Designing an antibody Fv against a DUF3562 domain-containing protein

The target is a DUF3562 domain-containing protein from Microbacteriaceae.

Target sequence: MTTDVSDEDIIQQVTGRLVEKNPTVAQPEIEALVREEFAGLAGRPVHDYLSVLTERAVKKRIKKGSAG

Starting Fv, numbered sequentially along each chain: VH: QVQLVQSGAEVKKPGASVKVSCKASGYTFDDYDISWVRQAPGQGIEWMGWILPDFGLTNYAQKVQGRVTMTTDRSTSTAYMDLRSLRSDDTAVYYCARTYIFGGVSESADEGMEVWGQGTTVTVSS VL: DVVMTQSPLSLPVTLGQPASISCRSSQSLLDSSGNNYLNWFQQRPGQSPRRLIYKASNRASGVPDRFSGSGSGTDFTLKISRVEAEDVGFYYCMQDFGAQNTFGGGTKVEIK

Backbone model:
Amino acid sequence: MTTDVSDEDIIQQVTGRLVEKNPTVAQPEIEALVREEFAGLAGRPVHDYLSVLTERAVKKRIKKGSAG
Amino acid sequence: QVQLVQSGAEVKKPGASVKVSCKASGYTFDDYDISWVRQAPGQGIEWMGWILPDFGLTNYAQKVQGRVTMTTDRSTSTAYMDLRSLRSDDTAVYYCARTYIFGGVSESADEGMEVWGQGTTVTVSS
Amino acid sequence: DVVMTQSPLSLPVTLGQPASISCRSSQSLLDSSGNNYLNWFQQRPGQSPRRLIYKASNRASGVPDRFSGSGSGTDFTLKISRVEAEDVGFYYCMQDFGAQNTFGGGTKVEIK
Repeated sequence: MTTDVSDEDIIQQVTGRLVEKNPTVAQPEIEALVREEFAGLAGRPVHDYLSVLTERAVKKRIKKGSAG
Repeated sequence: QVQLVQSGAEVKKPGASVKVSCKASGYTFDDYDISWVRQAPGQGIEWMGWILPDFGLTNYAQKVQGRVTMTTDRSTSTAYMDLRSLRSDDTAVYYCARTYIFGGVSESADEGMEVWGQGTTVTVSS
Repeated sequence: DVVMTQSPLSLPVTLGQPASISCRSSQSLLDSSGNNYLNWFQQRPGQSPRRLIYKASNRASGVPDRFSGSGSGTDFTLKISRVEAEDVGFYYCMQDFGAQNTFGGGTKVEIK
């Protein structure tokens, strides 16, 4: 079994964590943000950091949306 | 007002270690990264590494890999850079900065706002 | 490693005249979304560095509009439309495309 995680697996794992942490935000909205931020990172030489950086970027966007 | 205040100047002998602190205020510490650079006398800027406080994730320049540790204390909003096995060519001014590495496509000019510490002079001499 | 090469190394200028600094990277800094991960920093004598430009062409908050950045891929330019006395100092390009960041060697801007 390869130790590499597929892009879709990363997207779903990050989405799941963010949904759990943000119960007032709809899952499809979170997933759309995750996919957008992931796509912006995937073409850069940062594969080992994709999960953390995607989650951080979406977390910041959710926080800004909640503040107004 | 966002502010980074660094610890004072250090004089060290070769083989010693130095730990520079960088106290942040005026913002939510976990929302941004801390980057470290240094500048030897009369030389350009050299990137040393970054740390994401919320995730504890670090990346270090290859030239200092194995000798540097970057940490944070989130309860005091303070970042630390520990450089070991000092050599005379580690003599430099060390700066911390608030940065946002790998900002997303939605990043605004306000989110790119970088703040620098005042610098810490480290002198390594026999 | 991405190598950043600046030219010129020293740039004597006349007050009120334009100035231009070039930066070349050893690999493209352009992502699939059209962003170039190239930054310009200013360091005035005795001061901490200050980011002027991010993503090749965006001015950081508080940076005067006489500073502009342009370029794409591997070739980038910082322009100062009318040099003022306060613009004396060193200028650095820096790439943040990958996890490792790299600064150019710097360009000293000084008044003739």

All the structures and binding outcomes here are computed predictions, not measurements.

We begin with a pair of replacements, VH Gly103Glu/VL Phe97Leu. Gly103, in CDR-H3, only grazes the target's Arg44, while Phe97, in CDR-L3, lies against Arg44 and Pro45 and hydrogen-bonds to Arg44 through the backbone. The pair is predicted to stabilize the complex and becomes our working design. Leu97 keeps the hydrogen bond and the Pro45 contact, and Glu103 still only grazes Arg44. Nearby, VL Asp31 settles against Arg44, and VH Glu107 forms a salt bridge with the target's Lys60. Added negative charge may suit this basic surface, but this variant cannot separate the two replacements.

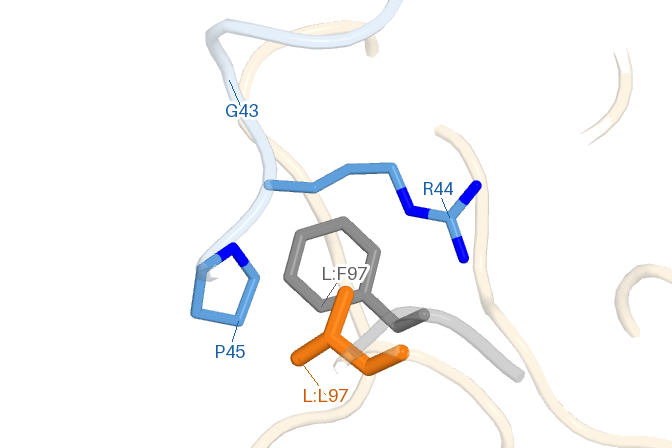
VL Phe97Leu beside the target's Gly43, Arg44 and Pro45, with the old side chain gray, the new one orange and target residues blue. Throughout, dashed lines are the polar contacts of just the one model drawn; the text goes by what most predictions agree on, which may be fewer bonds.

Next comes VH Tyr100Val, in CDR-H3, where the tyrosine rests on the target's Arg56 and Lys60. Computed binding holds level, so we keep the working design. Valine makes no lasting contact with the target, though VH Asp31 gains a backbone hydrogen bond to Lys60. The aromatic ring seems dispensable.

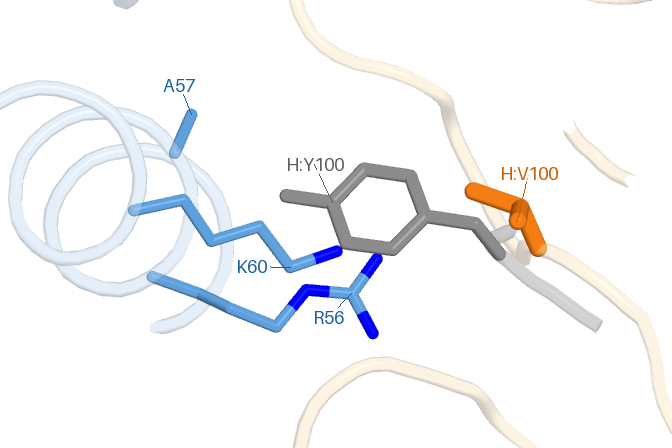
VH Tyr100Val with the target's Arg56, Ala57 and Lys60.

In CDR-L3, VL Ala99Ser replaces an alanine that sits against the target's Tyr49. The variant ranks about the same and is set aside. Serine makes the same contact, and its hydroxyl apparently adds nothing useful.

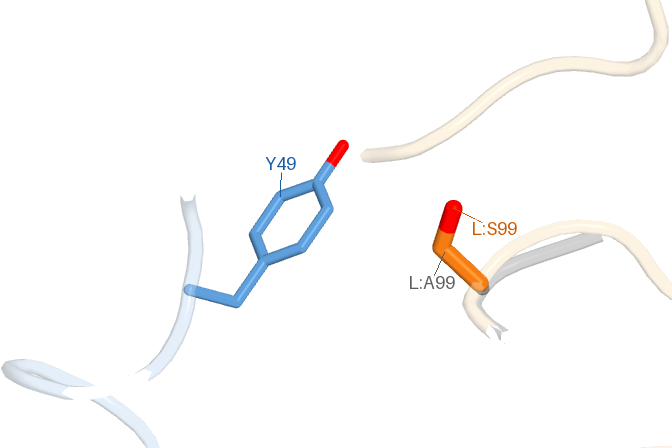
VL Ala99Ser next to the target's Tyr49.

With VH Tyr100Lys we return to the tyrosine lying on the target's Arg56 and Lys60. Computed binding goes up, and Lys100 joins the working design. The new lysine sits near Lys60, where like charges should repel. Meanwhile VH Asp54 gives up its salt bridge to the target's Lys59 and moves against Arg56. That shift might help, but the contacts do not really explain the gain.

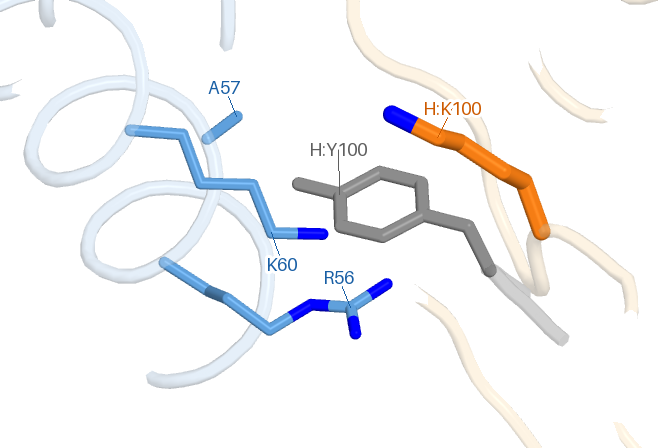
VH Tyr100Lys with the target's Arg56, Ala57 and Lys60.

Now consider VH Phe55Ile, in CDR-H2, where the phenylalanine covers the target's Val52 and Arg56. This replacement is predicted to stabilize the complex, and we carry it forward. Isoleucine retains only the Arg56 contact, and VH Ile101 loses its backbone hydrogen bond to that arginine. So the design improves while touching less, perhaps because a compact aliphatic side chain fits against this helix more comfortably than a ring.

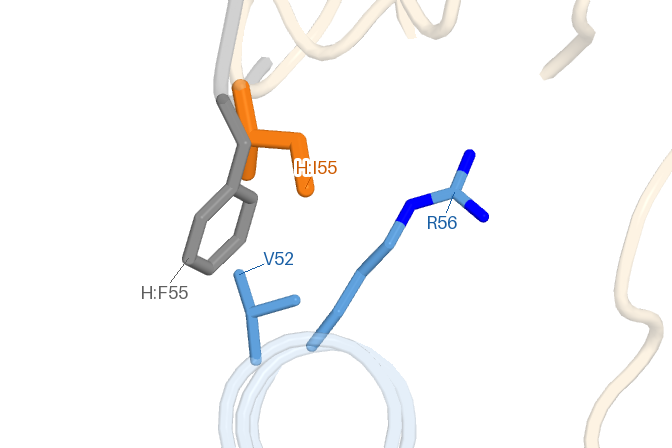
VH Phe55Ile beside the target's Val52 and Arg56.

Take VH Gly104Asp/VL Ala99Pro. The glycine, in CDR-H3, brushes the target's Glu37 and Ala57, and the alanine meets Tyr49. The ranking is essentially unchanged, and neither replacement is kept. Pro99 still meets Tyr49. Asp104 lies on the target's Ala57 and Arg61 and forms a salt bridge with Lys64, but it also approaches the negative Glu37. VH Ser106 and Glu107 engage Lys64 too, while Ser106 loses its hydrogen bond to Arg61. Gains and losses may simply cancel.

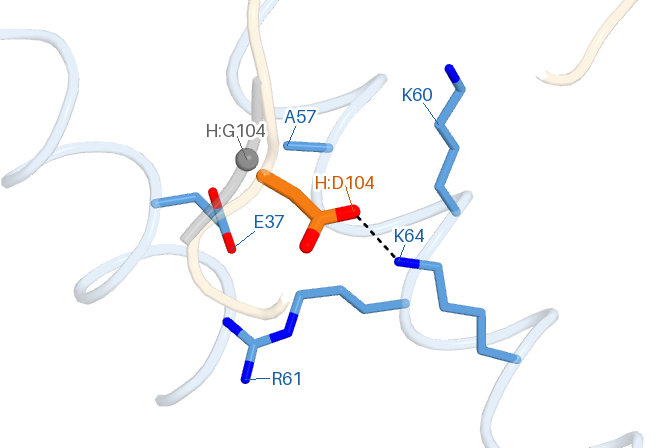
VH Gly104Asp among the target's Glu37, Ala57, Lys60, Arg61 and Lys64.

VH Gly104Lys/VL Ser32Glu puts the opposite charge at that glycine near the target's Glu37 and Ala57, and replaces a CDR-L1 serine that just reaches Gly43. Computed binding goes down, so we drop the pair. Lys104 forms a salt bridge with Glu37 but comes close to the target's positive Arg61, and Glu32 lies against Gly43 with a hydrogen bond between backbones. Elsewhere, VH Phe102 loses Arg44, and VH Val105 loses its Glu36 contact and its backbone hydrogen bond to Glu37. Disturbing CDR-H3 may cost more than the new bonds repay, though either replacement could be responsible.

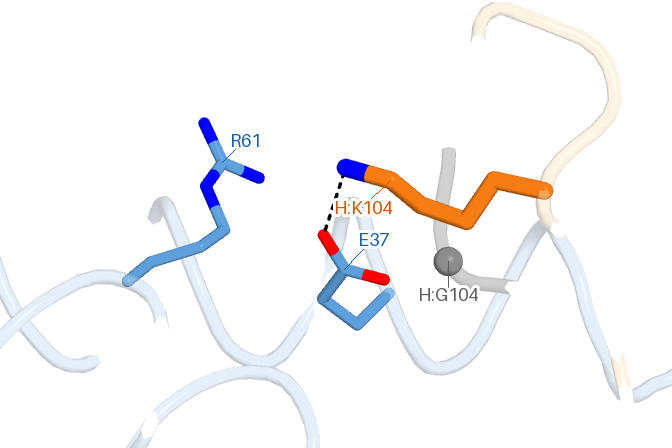
VH Gly104Lys with the target's Glu37 and Arg61, the old binder laid onto the new pose.

VL Leu97Phe restores the original residue where leucine touches the target's Pro45 and hydrogen-bonds to Arg44 through the backbone. Computed binding stays about where it was, and leucine remains. The ring recovers its packing on Arg44 to no evident benefit. This suggests that VH Glu103 supplied the gain in our first variant, although the design has changed since then.

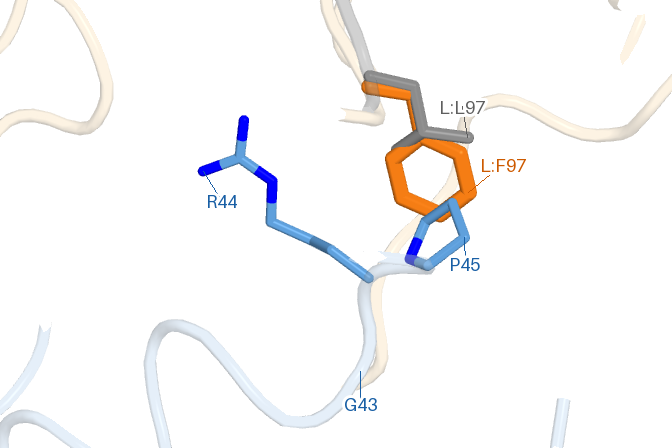
VL Leu97Phe beside the target's Gly43, Arg44 and Pro45.

Back in CDR-H3, we try VH Val105Pro. The valine nestles against the target's Glu36 and Glu37 and makes a backbone hydrogen bond to Glu37. This variant ranks lower, and valine stays. Proline preserves the packing but loses the hydrogen bond, and neighboring VH Ser106 loses its own to the target's Arg61. Proline has no backbone NH to donate and restricts the loop's shape, either of which could account for the drop.

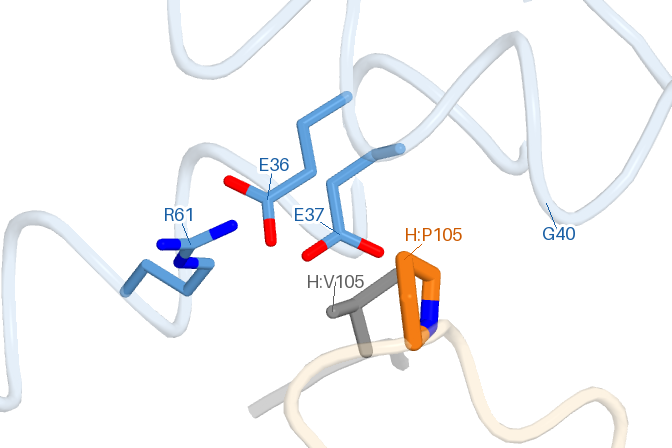
VH Val105Pro with the target's Glu36, Glu37, Gly40 and Arg61.

One position along is VH Ser106Arg, at the serine that touches and hydrogen-bonds to the target's Arg61. The predicted stability of the complex is much the same, so serine is retained. Arginine reaches the target's Glu36 for a salt bridge but also lies against Arg61. Attraction and repulsion probably offset each other.

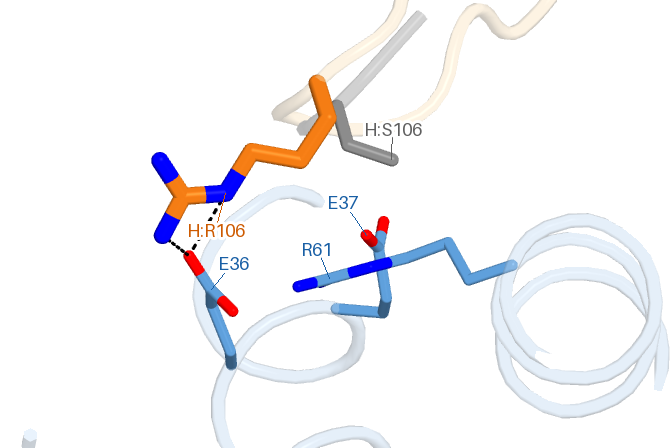
VH Ser106Arg with the target's Glu36, Glu37 and Arg61.

VH Leu52Pro/Gly104Ile changes a CDR-H2 leucine resting on the target's Arg56, along with the glycine that brushes Glu37 and Ala57. Computed binding goes down sharply, and both replacements are discarded. Pro52 still touches Arg56, and Ile104 spreads over the target's Ala57, Lys60 and Arg61. VH Glu107 gains a salt bridge to Lys64, but VH Ser106 loses its hold on Arg61. Proline may strain CDR-H2, or isoleucine may crowd CDR-H3; we cannot tell which.

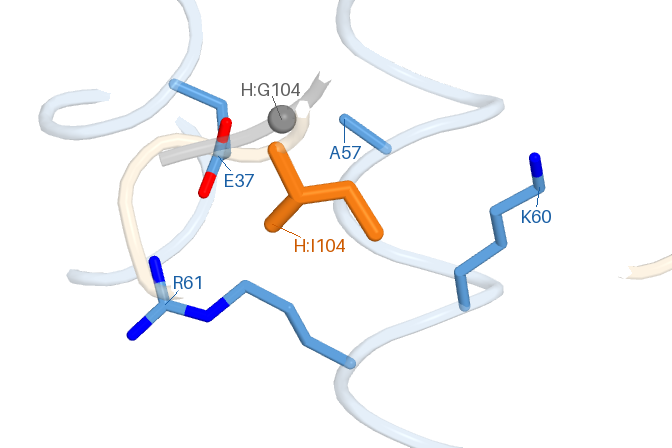
VH Gly104Ile among the target's Glu37, Ala57, Lys60 and Arg61.

In CDR-L1, VL Ser32Trp replaces the serine that just reaches the target's Gly43. The variant ranks level with the working design and is not adopted. Tryptophan lies across the target's Ala42 and Gly43, so there is room for bulk, but covering this edge of the site seems to earn little.

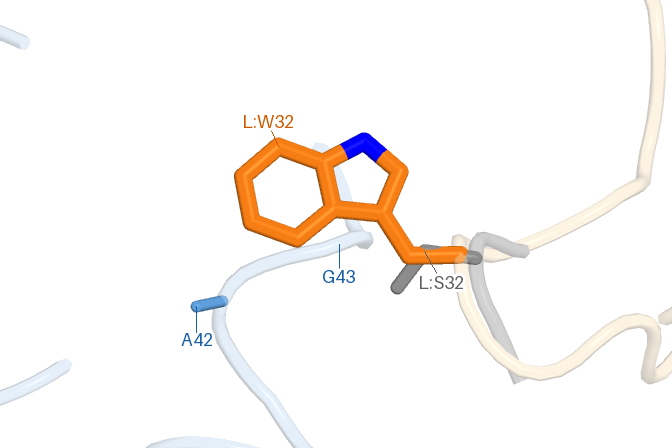
VL Ser32Trp beside the target's Ala42 and Gly43.

We turn to VH Asp54Tyr, in CDR-H2, where the aspartate sits against the target's Arg56 and forms a salt bridge with it. The replacement is predicted to destabilize the complex severely, and aspartate stays. Tyrosine leaves Arg56 and only skims Lys59. VH Ile101 regains its backbone hydrogen bond to Arg56, while VH Ser106 comes away from the target's Arg61. Losing the charge pairing with Arg56 is the likeliest cause, and here a single replacement produces the whole effect.

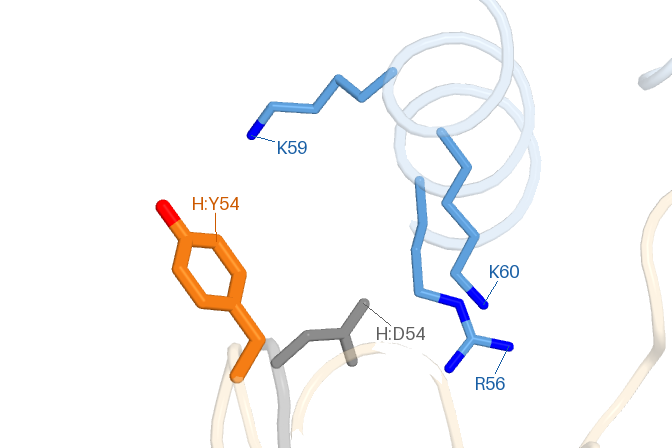
VH Asp54Tyr with the target's Arg56, Lys59 and Lys60.

Consider VH Leu52Phe/VL Asp96Gly. The leucine rests on the target's Arg56, and the aspartate, in CDR-L3, makes a backbone hydrogen bond to Arg44. This pair ranks far lower and is rejected. Yet Gly96 keeps the bond, and Phe52 touches both Arg56 and Leu53. VH Ile101 also bonds to Arg56, and VH Glu107 and Glu111 form salt bridges with the target's Lys64 and Arg44, respectively. The contacts leave the loss unexplained. The ring may be too bulky, or glycine may loosen CDR-L3 while removing a helpful negative charge.

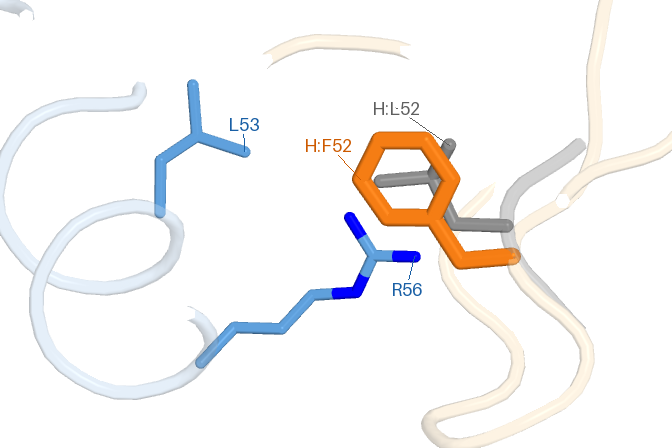
VH Leu52Phe beside the target's Leu53 and Arg56.

VH Ile55Trp revisits the CDR-H2 isoleucine that leans on the target's Arg56. Computed binding goes down, so we keep isoleucine. Tryptophan covers more of the helix, reaching Val52 and Glu55 as well as Arg56. Both aromatic residues tried here touch more and rank below isoleucine, which supports the idea that this position prefers a compact side chain.

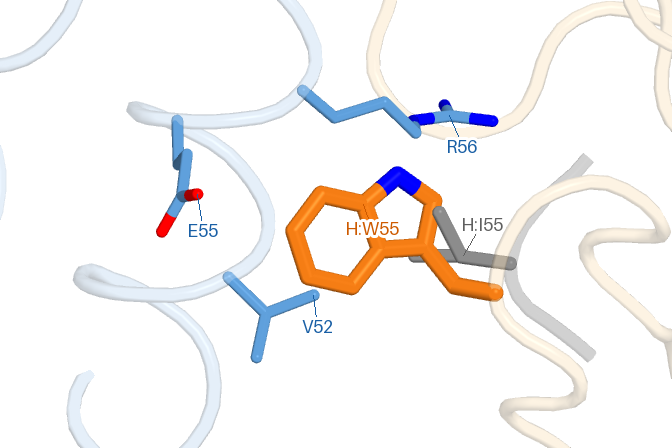
VH Ile55Trp with the target's Val52, Glu55 and Arg56.

VH Ser106Thr adds a methyl group to the serine that hydrogen-bonds to the target's Arg61. The ranking hardly moves, and the working design stands. Threonine makes only glancing contact with the target's Glu37 and Arg61, so the serine's hydrogen bond appears not to be essential.

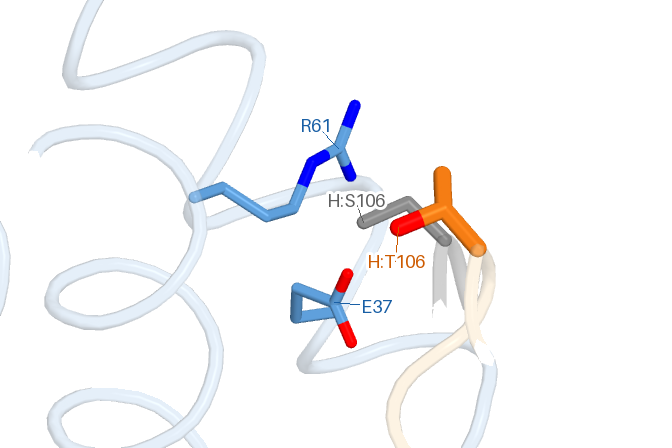
VH Ser106Thr near the target's Glu37 and Arg61.

Now take VL Tyr37His/Gly98Asp. The tyrosine, in CDR-L1, lies against the target's Arg44, and the glycine, in CDR-L3, skims Arg44, Pro45 and Val46. The pair is predicted to destabilize the complex greatly and is not kept. His37 scarcely reaches Arg44, while Asp98 presses on Pro45. The smaller ring may support the arginine poorly, or aspartate may fit badly where glycine left room; the two effects are not separated.

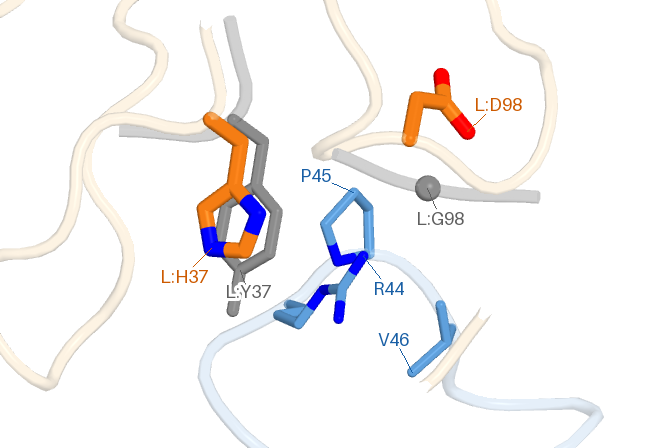
VL Tyr37His/Gly98Asp with the target's Arg44, Pro45 and Val46.

The best design overall carries VH Phe55Ile/Tyr100Lys/Gly103Glu and VL Phe97Leu. It ranks far higher than the starting Fv, and its interface is predicted with confidence.

Final Fv: VH: QVQLVQSGAEVKKPGASVKVSCKASGYTFDDYDISWVRQAPGQGIEWMGWILPDIGLTNYAQKVQGRVTMTTDRSTSTAYMDLRSLRSDDTAVYYCARTKIFEGVSESADEGMEVWGQGTTVTVSS VL: DVVMTQSPLSLPVTLGQPASISCRSSQSLLDSSGNNYLNWFQQRPGQSPRRLIYKASNRASGVPDRFSGSGSGTDFTLKISRVEAEDVGFYYCMQDLGAQNTFGGGTKVEIK

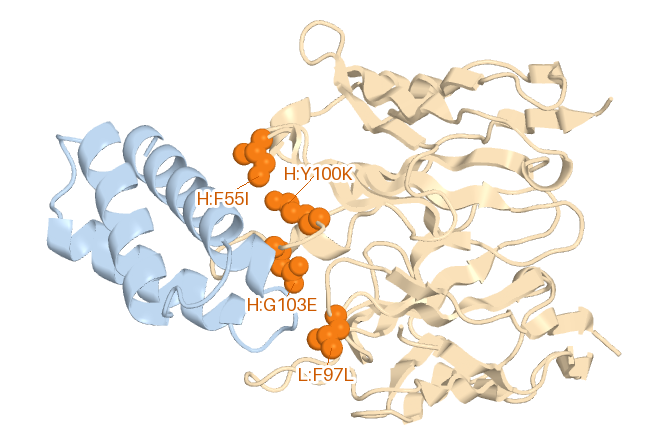
The whole final complex, with the target pale blue, the binder pale orange and the side chains that differ from the start as orange spheres.

So what does this target want? Around its Arg56, the predictions favor acidic partners backed by compact hydrophobic side chains. VH Asp33 and Asp54 form the salt bridges, with Asp54 directly tested, while Leu52 and Ile55 lie against the arginine. Beside them, the target's Tyr49 is met by VH Leu57, a hydrogen bond from VH Asn59, and a small residue at VL 99.

At the target's loop from Arg44 to Val46, the modelled interface relies on aromatic packing from VL Tyr37 and VH Phe102, which also reaches Leu53, and on backbone hydrogen bonds from VL 96 and 97. Leucine and phenylalanine serve about equally at VL 97, and glutamate at VH 103 is probably helpful. Near the target's Glu37, the predictions favor valine with its backbone hydrogen bond at VH 105, while VH 106 is tolerant. They also favor lysine at VH 100, for reasons that remain unclear.

The predictions argue against giving up VH Asp54, placing an aromatic ring at VH 55, or putting proline at VH 105. They also suggest caution with replacing VH Leu52, adding bulk at VH 104, or altering VL Tyr37, Asp96 and Gly98, although those changes were tried only in pairs. Extra contacts alone are a poor guide here, since several variants that touch more of the target rank no higher, and some rank far lower.